# Mutating a nanobody against Escherichia coli YbcV

The starting design was a 117-residue nanobody set against the β-strands and adjoining loops of YbcV, an uncharacterized Escherichia coli protein. All structures and binding outcomes here were predicted, not measured.

Target: MAQVAIFKEIFDQVRKDLNCELFYSELKRHNVSHYIYYLATDNIHIVLENDNTVLIKGLKKVVNVKFSRNTHLIETSYDRLKSREITFQQYRENLAKAGVFRWITNIHEHKRYYYTFDNSLLFTESIQNTTQIFPR

Starting nanobody: QLQLVESGGGLVQAGGSLRLSCTASGSTIEMGWFRQGPGKEREFVASIVVVFGVTYYVDSVKGRFTISRDNAKNTLYLQMNSLKSEDTAVYYCAAWTIRGGKPYDHWGKGTRVTVSS

A model of the two together, with the target as the first chain:
């Protein structure tokens, strides 16, 4: 219970200040190995180094994920999100149309992997210290 | 090492029903059913995100197939109703474990479903 509140605050804070370096350092400090973001439901499954898990239920509107493999839409939407041309909700909607079911953020690798329902890898994001990266 | 054992396949007439089962030897994050028909590539059928209880279906089986899980028995089910000849395939159980590096790294041997007209 207290641990869920801590992680909720870490995820919420990065959305406010967009400080990805602090976000990842806080996750490392709390021994996070990786987390899984379920795009349709906004649910977060956090996996710790000791294999314990923390589950955070999503609060955002559910989106319908299509059976698609539109990597161009993913790349375009990622660029538009970084340039702040679209909101995170619009990003979620575009990625759902593109076929993204989940992404997995690996803290130690500094990479985020975007997958379809059927386990196709659509896009890999390299996480940069100076680049805004949304944690969801 | 995670083991997945499917059962419940068989021969059934069109319009009939079958229930597939898959027992996992350990904890899973996601489980799902995939199928491979004659001369076709393997395709997604249905899945459940175990920890959240959320289910997903390919459009061609919505309303006819139901995925469910018995958490106590660590067993995944696929109830298949109103079966059609195009449902003929080998059905595979697949799973993703907490330590897995990518989704659906573990697969069962499959169970054959034949739907006759």
């Amino acid at each position: 219970m207290a641990q869920v509140a801590i992680f909720k605050e870490i995820f919420d804070q990065v959305r406010k200040d967009l400080n990805c370096e602090l976000f990842y350092s806080e996750l490392k400090r709390h021994n996070v190995s990786h987390y899984i973001y379920y795009l349709a439901t906004d649910n977060i499954h956090i996996v710790l180094e000791n294999d314990n898990t923390v589950l955070i239920k999503g609060l955002k509107k559910v989106v319908n994920v299509k059976f698609s493999r539109n990597t161009h839409l993913i790349e375009t939407s990622y660029d538009r999100l970084k340039s702040r041309e679209i909101t995170f909700q619009q990003y979620r909607e575009n990625l759902a149309k593109a076929g993204v079911f989940r992404w997995i953020t690996n803290i130690h690798e500094h990479k985020r992997y975007y997958y379809t329902f059927d386990n196709s890898l659509l896009f890999t994001e390299s996480i940069q210290n100076t680049t805004q990266i949304f944690p969801r | 090492q995670l083991q997945l054992v499917e059962s419940g396949g068989g021969l059934v007439q069109a319009g009939g029903s079958l229930r597939l089962s898959c027992t996992a030897s350990g904890s899973t994050i996601e489980m799902g059913w995939f199928r491979q028909g004659p001369g076709k590539e393997r395709e997604f059928v249905a899945s459940i995100v175990v920890v959240f209880g959320v289910t997903y279906y390919v459009d061609s089986v919505k309303g006819r197939f139901t995925i469910s899980r018995d958490n106590a028995k660590n067993t995944l089910y696929l109830q298949m109703n109103s079966l059609k000849s195009e449902d003929t395939a080998v059905y595979y159980c697949a799973a993703w474990t907490i330590r897995g590096g990518k989704p659906y790294d573990h697969w069962g041997k499959g169970t054959r479903v034949t739907v006759s007209s």

Residues are numbered sequentially along each chain, not by an antibody scheme, and belong to the binder unless labelled as the target's.

E30 hydrogen-bonded to target Y38 and formed a salt bridge with target R102, while R99 paired with target D51. Nonpolar contacts included F52 against target L55, Y56 against target F101 and F117, and W96 and P103 against target I104. Each trial was compared with the baseline, the best design up to that point.

## Trial 1: V49->I

For V49->I, the predicted call was no real difference. Isoleucine kept valine's contact with target Y38 and reached target F101, but Y56 lost its own contact there. The starting design remained the baseline.

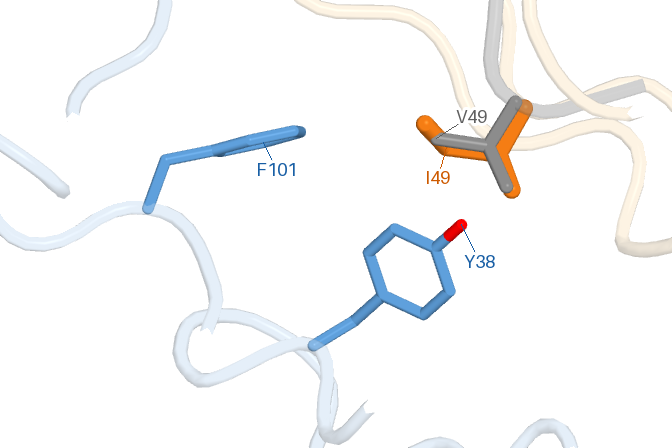
V49->I beside target Y38 and F101, with the old side chain gray, the new one orange and target residues blue. Only one of the repeated predictions is pictured each time, with dashes for its possible hydrogen bonds; a bond that most other predictions lack is treated as absent in the text.

## Trial 2: V49->F/Y56->I/G101->Y/Y104->H

For V49->F/Y56->I/G101->Y/Y104->H, binding was expected to fall sharply. V49 had rested on target Y38, Y56 on target F101 and F117, and Y104 on target N119. The variant could not be placed reliably, so neither its contacts nor the mutation responsible could be identified. It was discarded.

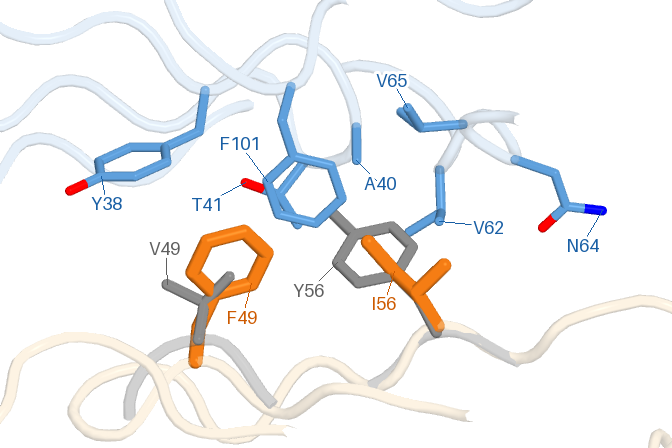
Y56->I and V49->F near target Y38, T41 and F101, with the old binder overlaid on the new pose.

## Trial 3: V49->I/W96->M/T97->S/G101->L

Bearing V49->I/W96->M/T97->S/G101->L, the binder was predicted to bind more strongly. Where glycine had only grazed target Y115, L101 lay against target H34, which also gained a hydrogen bond from the G100 backbone. M96 kept tryptophan's contacts with target I36 and I104 but not R102. I49 again reached target F101, and position 97 made no lasting contact.

Anchoring the loop at target H34 may have helped, although no single mutation could be credited. All four entered the baseline.

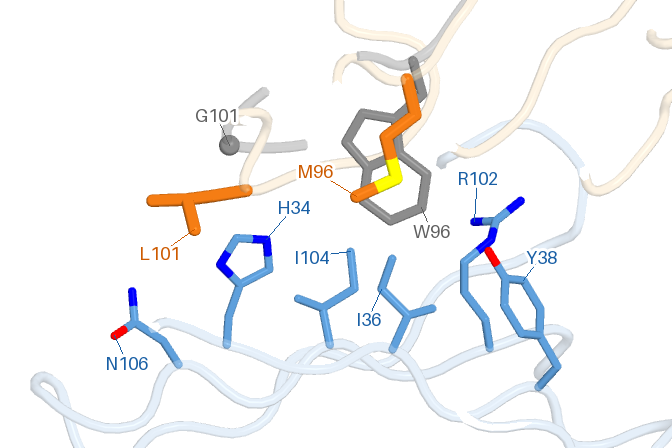
W96->M and G101->L with target H34, I36, R102 and I104.

## Trial 4: K102->W

All told, the K102->W variant was computed to bind far more weakly. Lysine had skimmed target I104 and Y115. Tryptophan settled against the latter, but F34, F44 and V54 lost contacts with target D118, F67 and T41, respectively. The bulky ring may have shifted the whole binder, and lysine was retained.

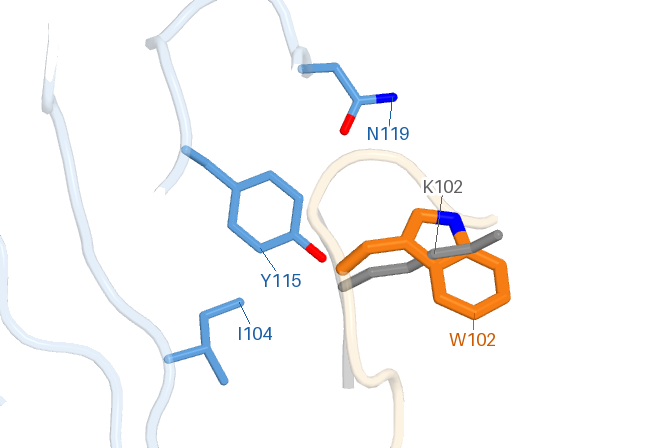
K102->W with target I104, Y115 and N119.

## Trial 5: V51->W/F52->Q/Y56->W/K102->F

When V51->W/F52->Q/Y56->W/K102->F was modelled, the complex was essentially unaffected in stability. W51 added a hydrogen bond to target H45, while Q52 traded most of phenylalanine's broad packing for hydrogen bonds to target T41 and N43. W56 stayed on target F101 and F117, and F102 hardly engaged. Gains and losses may have cancelled, and the baseline stood.

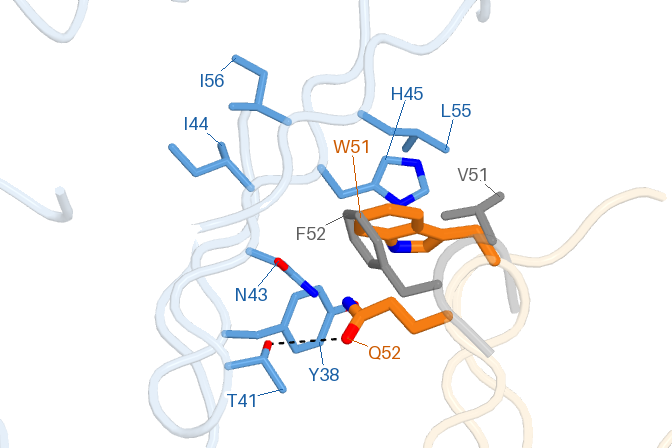
F52->Q and V51->W with target T41, N43, H45 and L55.

## Trial 6: P103->Y

Incorporating P103->Y was predicted to reduce affinity greatly. Proline had nestled among target R102, I104, Y115 and N119, whereas tyrosine kept only the backbone hydrogen bond to target N119. Proline's compact ring probably suited this site and restrained the loop, and it was kept.

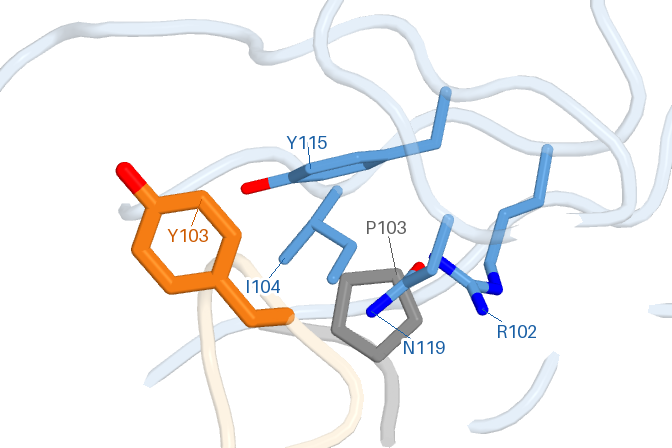
P103->Y with target R102, I104, Y115 and N119.

## Trial 7: E30->D/R99->G/L101->A/K102->L

For E30->D/R99->G/L101->A/K102->L, the predicted call was much worse. The shorter D30 preserved glutamate's hydrogen bond and salt bridge but no longer packed against target R102. G99 gave up the salt bridge to target D51, A101 still met target H34, and L102 remained peripheral. The loss could not be assigned to one mutation, and none was kept.

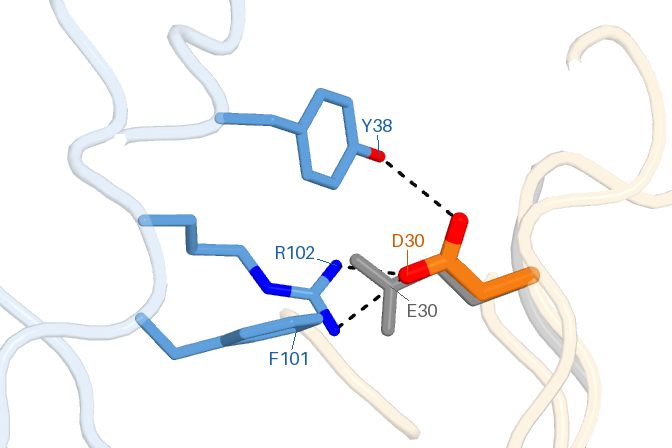
E30->D with target Y38, F101 and R102.

## Trial 8: V54->D

For V54->D, binding was expected to rise. Valine had leaned on target T41, whereas aspartate only brushed target T41 and N43. Elsewhere, F44 gained contact with target F117. A polar side chain may suit this polar patch, though the contacts did not clearly explain the gain. D54 joined the baseline.

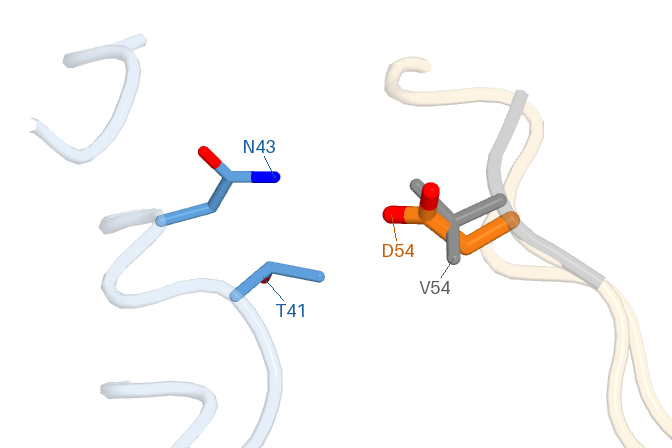
V54->D with target T41 and N43.

## Trial 9: I49->F

Bearing I49->F, the binder had about the same predicted affinity. Phenylalanine stayed on target Y38 and exchanged target F101 for L55, apparently swapping one hydrophobic contact for an equivalent. Isoleucine remained.

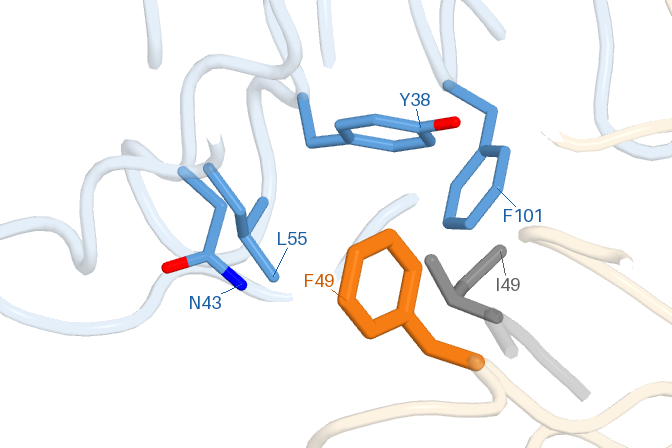
I49->F with target Y38, N43, L55 and F101.

## Trial 10: R99->G

Overall, the R99->G variant was computed to bind much as before, despite losing the salt bridge to target D51. That pair evidently contributed little, which suggested that its removal alone did not explain trial 7. The baseline was unchanged.

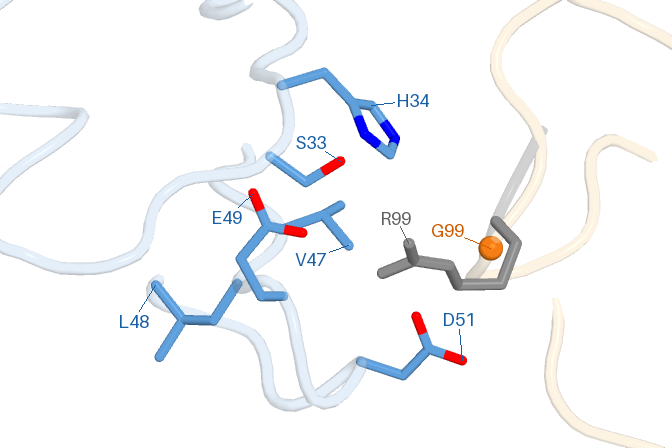
R99->G with target H34, V47 and D51.

## Trial 11: R99->H

When R99->H was modelled, the complex was about as stable as before. Histidine still lay against target D51, with a hydrogen bond replacing the salt bridge. The charge pair again seemed dispensable, but arginine stayed.

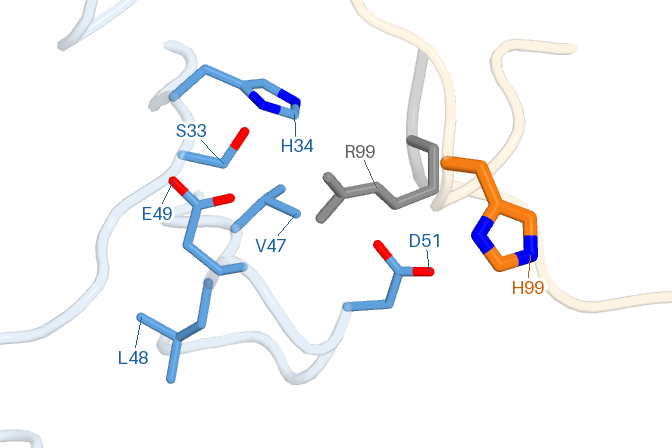
R99->H with target H34, E49 and D51.

## Trial 12: V51->G

Incorporating V51->G was predicted to boost affinity slightly. Valine's packing against target H45 and L55 all but vanished, while neighbouring F52 gained target I56 and lost target Y38. Glycine's flexibility may have let the loop settle, though the contacts offered no firm explanation. G51 was carried forward.

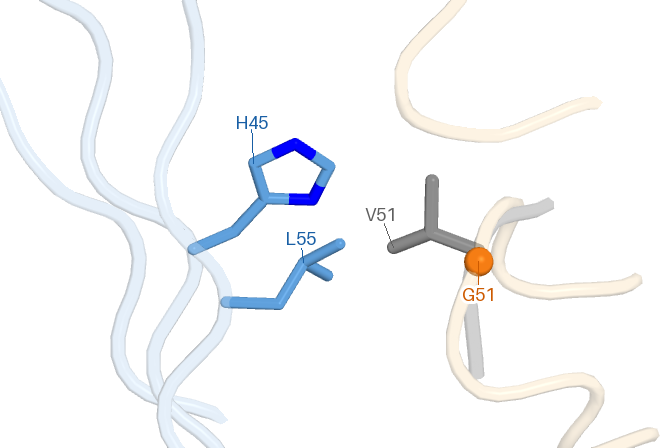
V51->G with target H45 and L55.

## Trial 13: D54->R

For D54->R, binding was expected to hold. In the current baseline, aspartate hydrogen-bonded to target N43, whereas arginine rested on target T41. Tolerance of the opposite charge suggested that trial 8 owed more to polarity than to negative charge. D54 stayed.

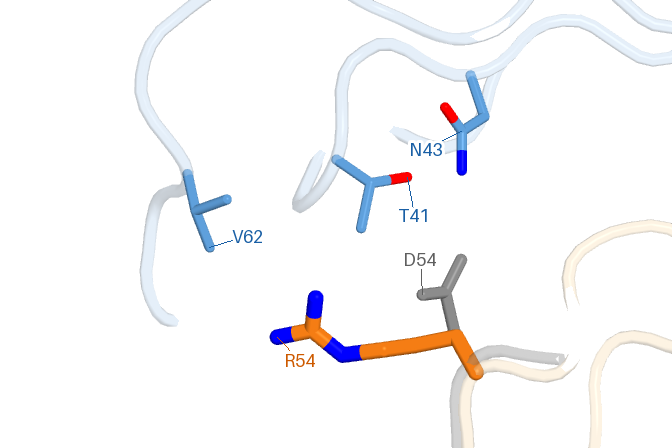
D54->R with target T41, N43 and V62.

## Trial 14: E30->D/L101->G/K102->L/P103->V

Bearing E30->D/L101->G/K102->L/P103->V, the binder was predicted to bind far less strongly. D30 kept its salt bridge but lost target Y38. With G101, the packing and neighbouring backbone hydrogen bond at target H34 disappeared, while L102 stayed marginal. V103 lost proline's contact with target I104 and its hydrogen bond to target N119. Several anchors loosened together, so their shares were unclear, and the variant was dropped.

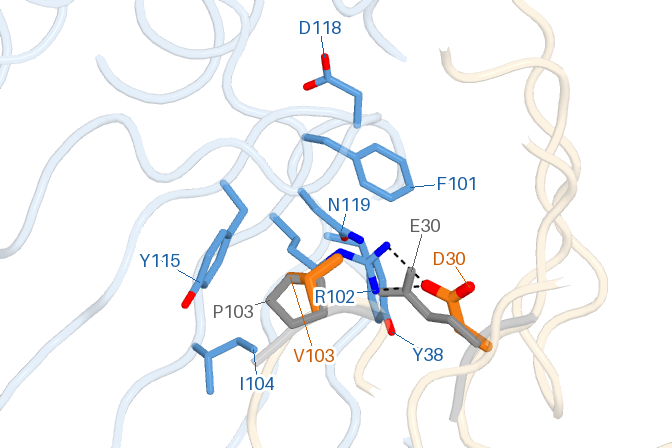
P103->V and E30->D with target Y38, R102, I104 and N119.

## Trial 15: R99->Y

On balance, the R99->Y variant was computed to bind about equally well. Tyrosine lay against target D51 and hydrogen-bonded to it in place of the salt bridge. Target H34 lost its contacts with G100 and L101 but gained a backbone hydrogen bond with I98. The baseline stood.

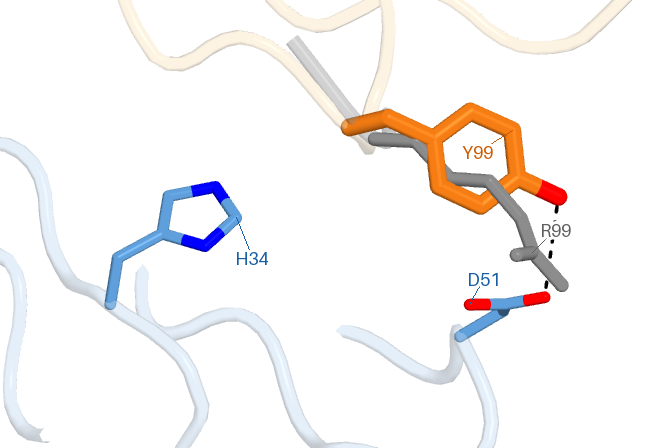
R99->Y with target H34 and D51.

## V49->I/V51->G/V54->D/W96->M/T97->S/G101->L

The best design combined the mutations of trials 3, 8 and 12. It was predicted to bind far better than the start, with a confidently modelled interface.

Final nanobody: QLQLVESGGGLVQAGGSLRLSCTASGSTIEMGWFRQGPGKEREFVASIIVGFGDTYYVDSVKGRFTISRDNAKNTLYLQMNSLKSEDTAVYYCAAMSIRGLKPYDHWGKGTRVTVSS

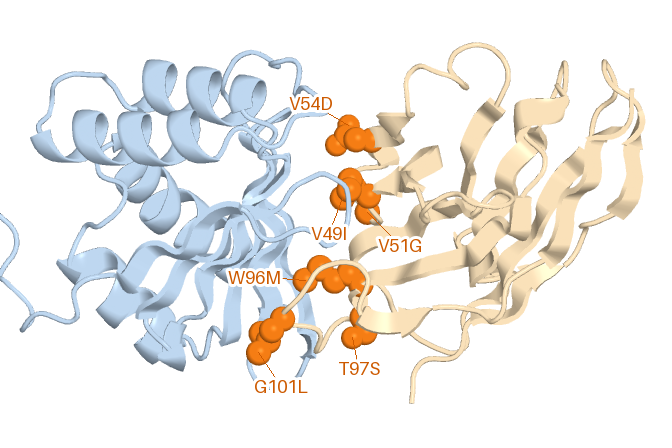
The final complex, with the target pale blue, the binder pale orange and side chains that differ from the start as orange spheres.

## What the predictions favored

The favored interface placed glutamate at 30 against target Y38 and R102, and proline at 103 against target I104 and Y115. Hydrophobic side chains covered the surrounding strands: isoleucine or phenylalanine at 49, phenylalanine at 52, methionine at 96 and leucine at 101, with an aromatic ring at 56 on target F101 and F117. Positions 52, 56, 96 and 101 were varied only in combinations.

The predictions preferred a charged residue to valine at 54, and slightly preferred glycine at 51. Position 99 accepted very different side chains despite its salt bridge. They argued against tryptophan at 102 and tyrosine at 103 and, less certainly, against shortening E30 or L101, which was tried only alongside other mutations.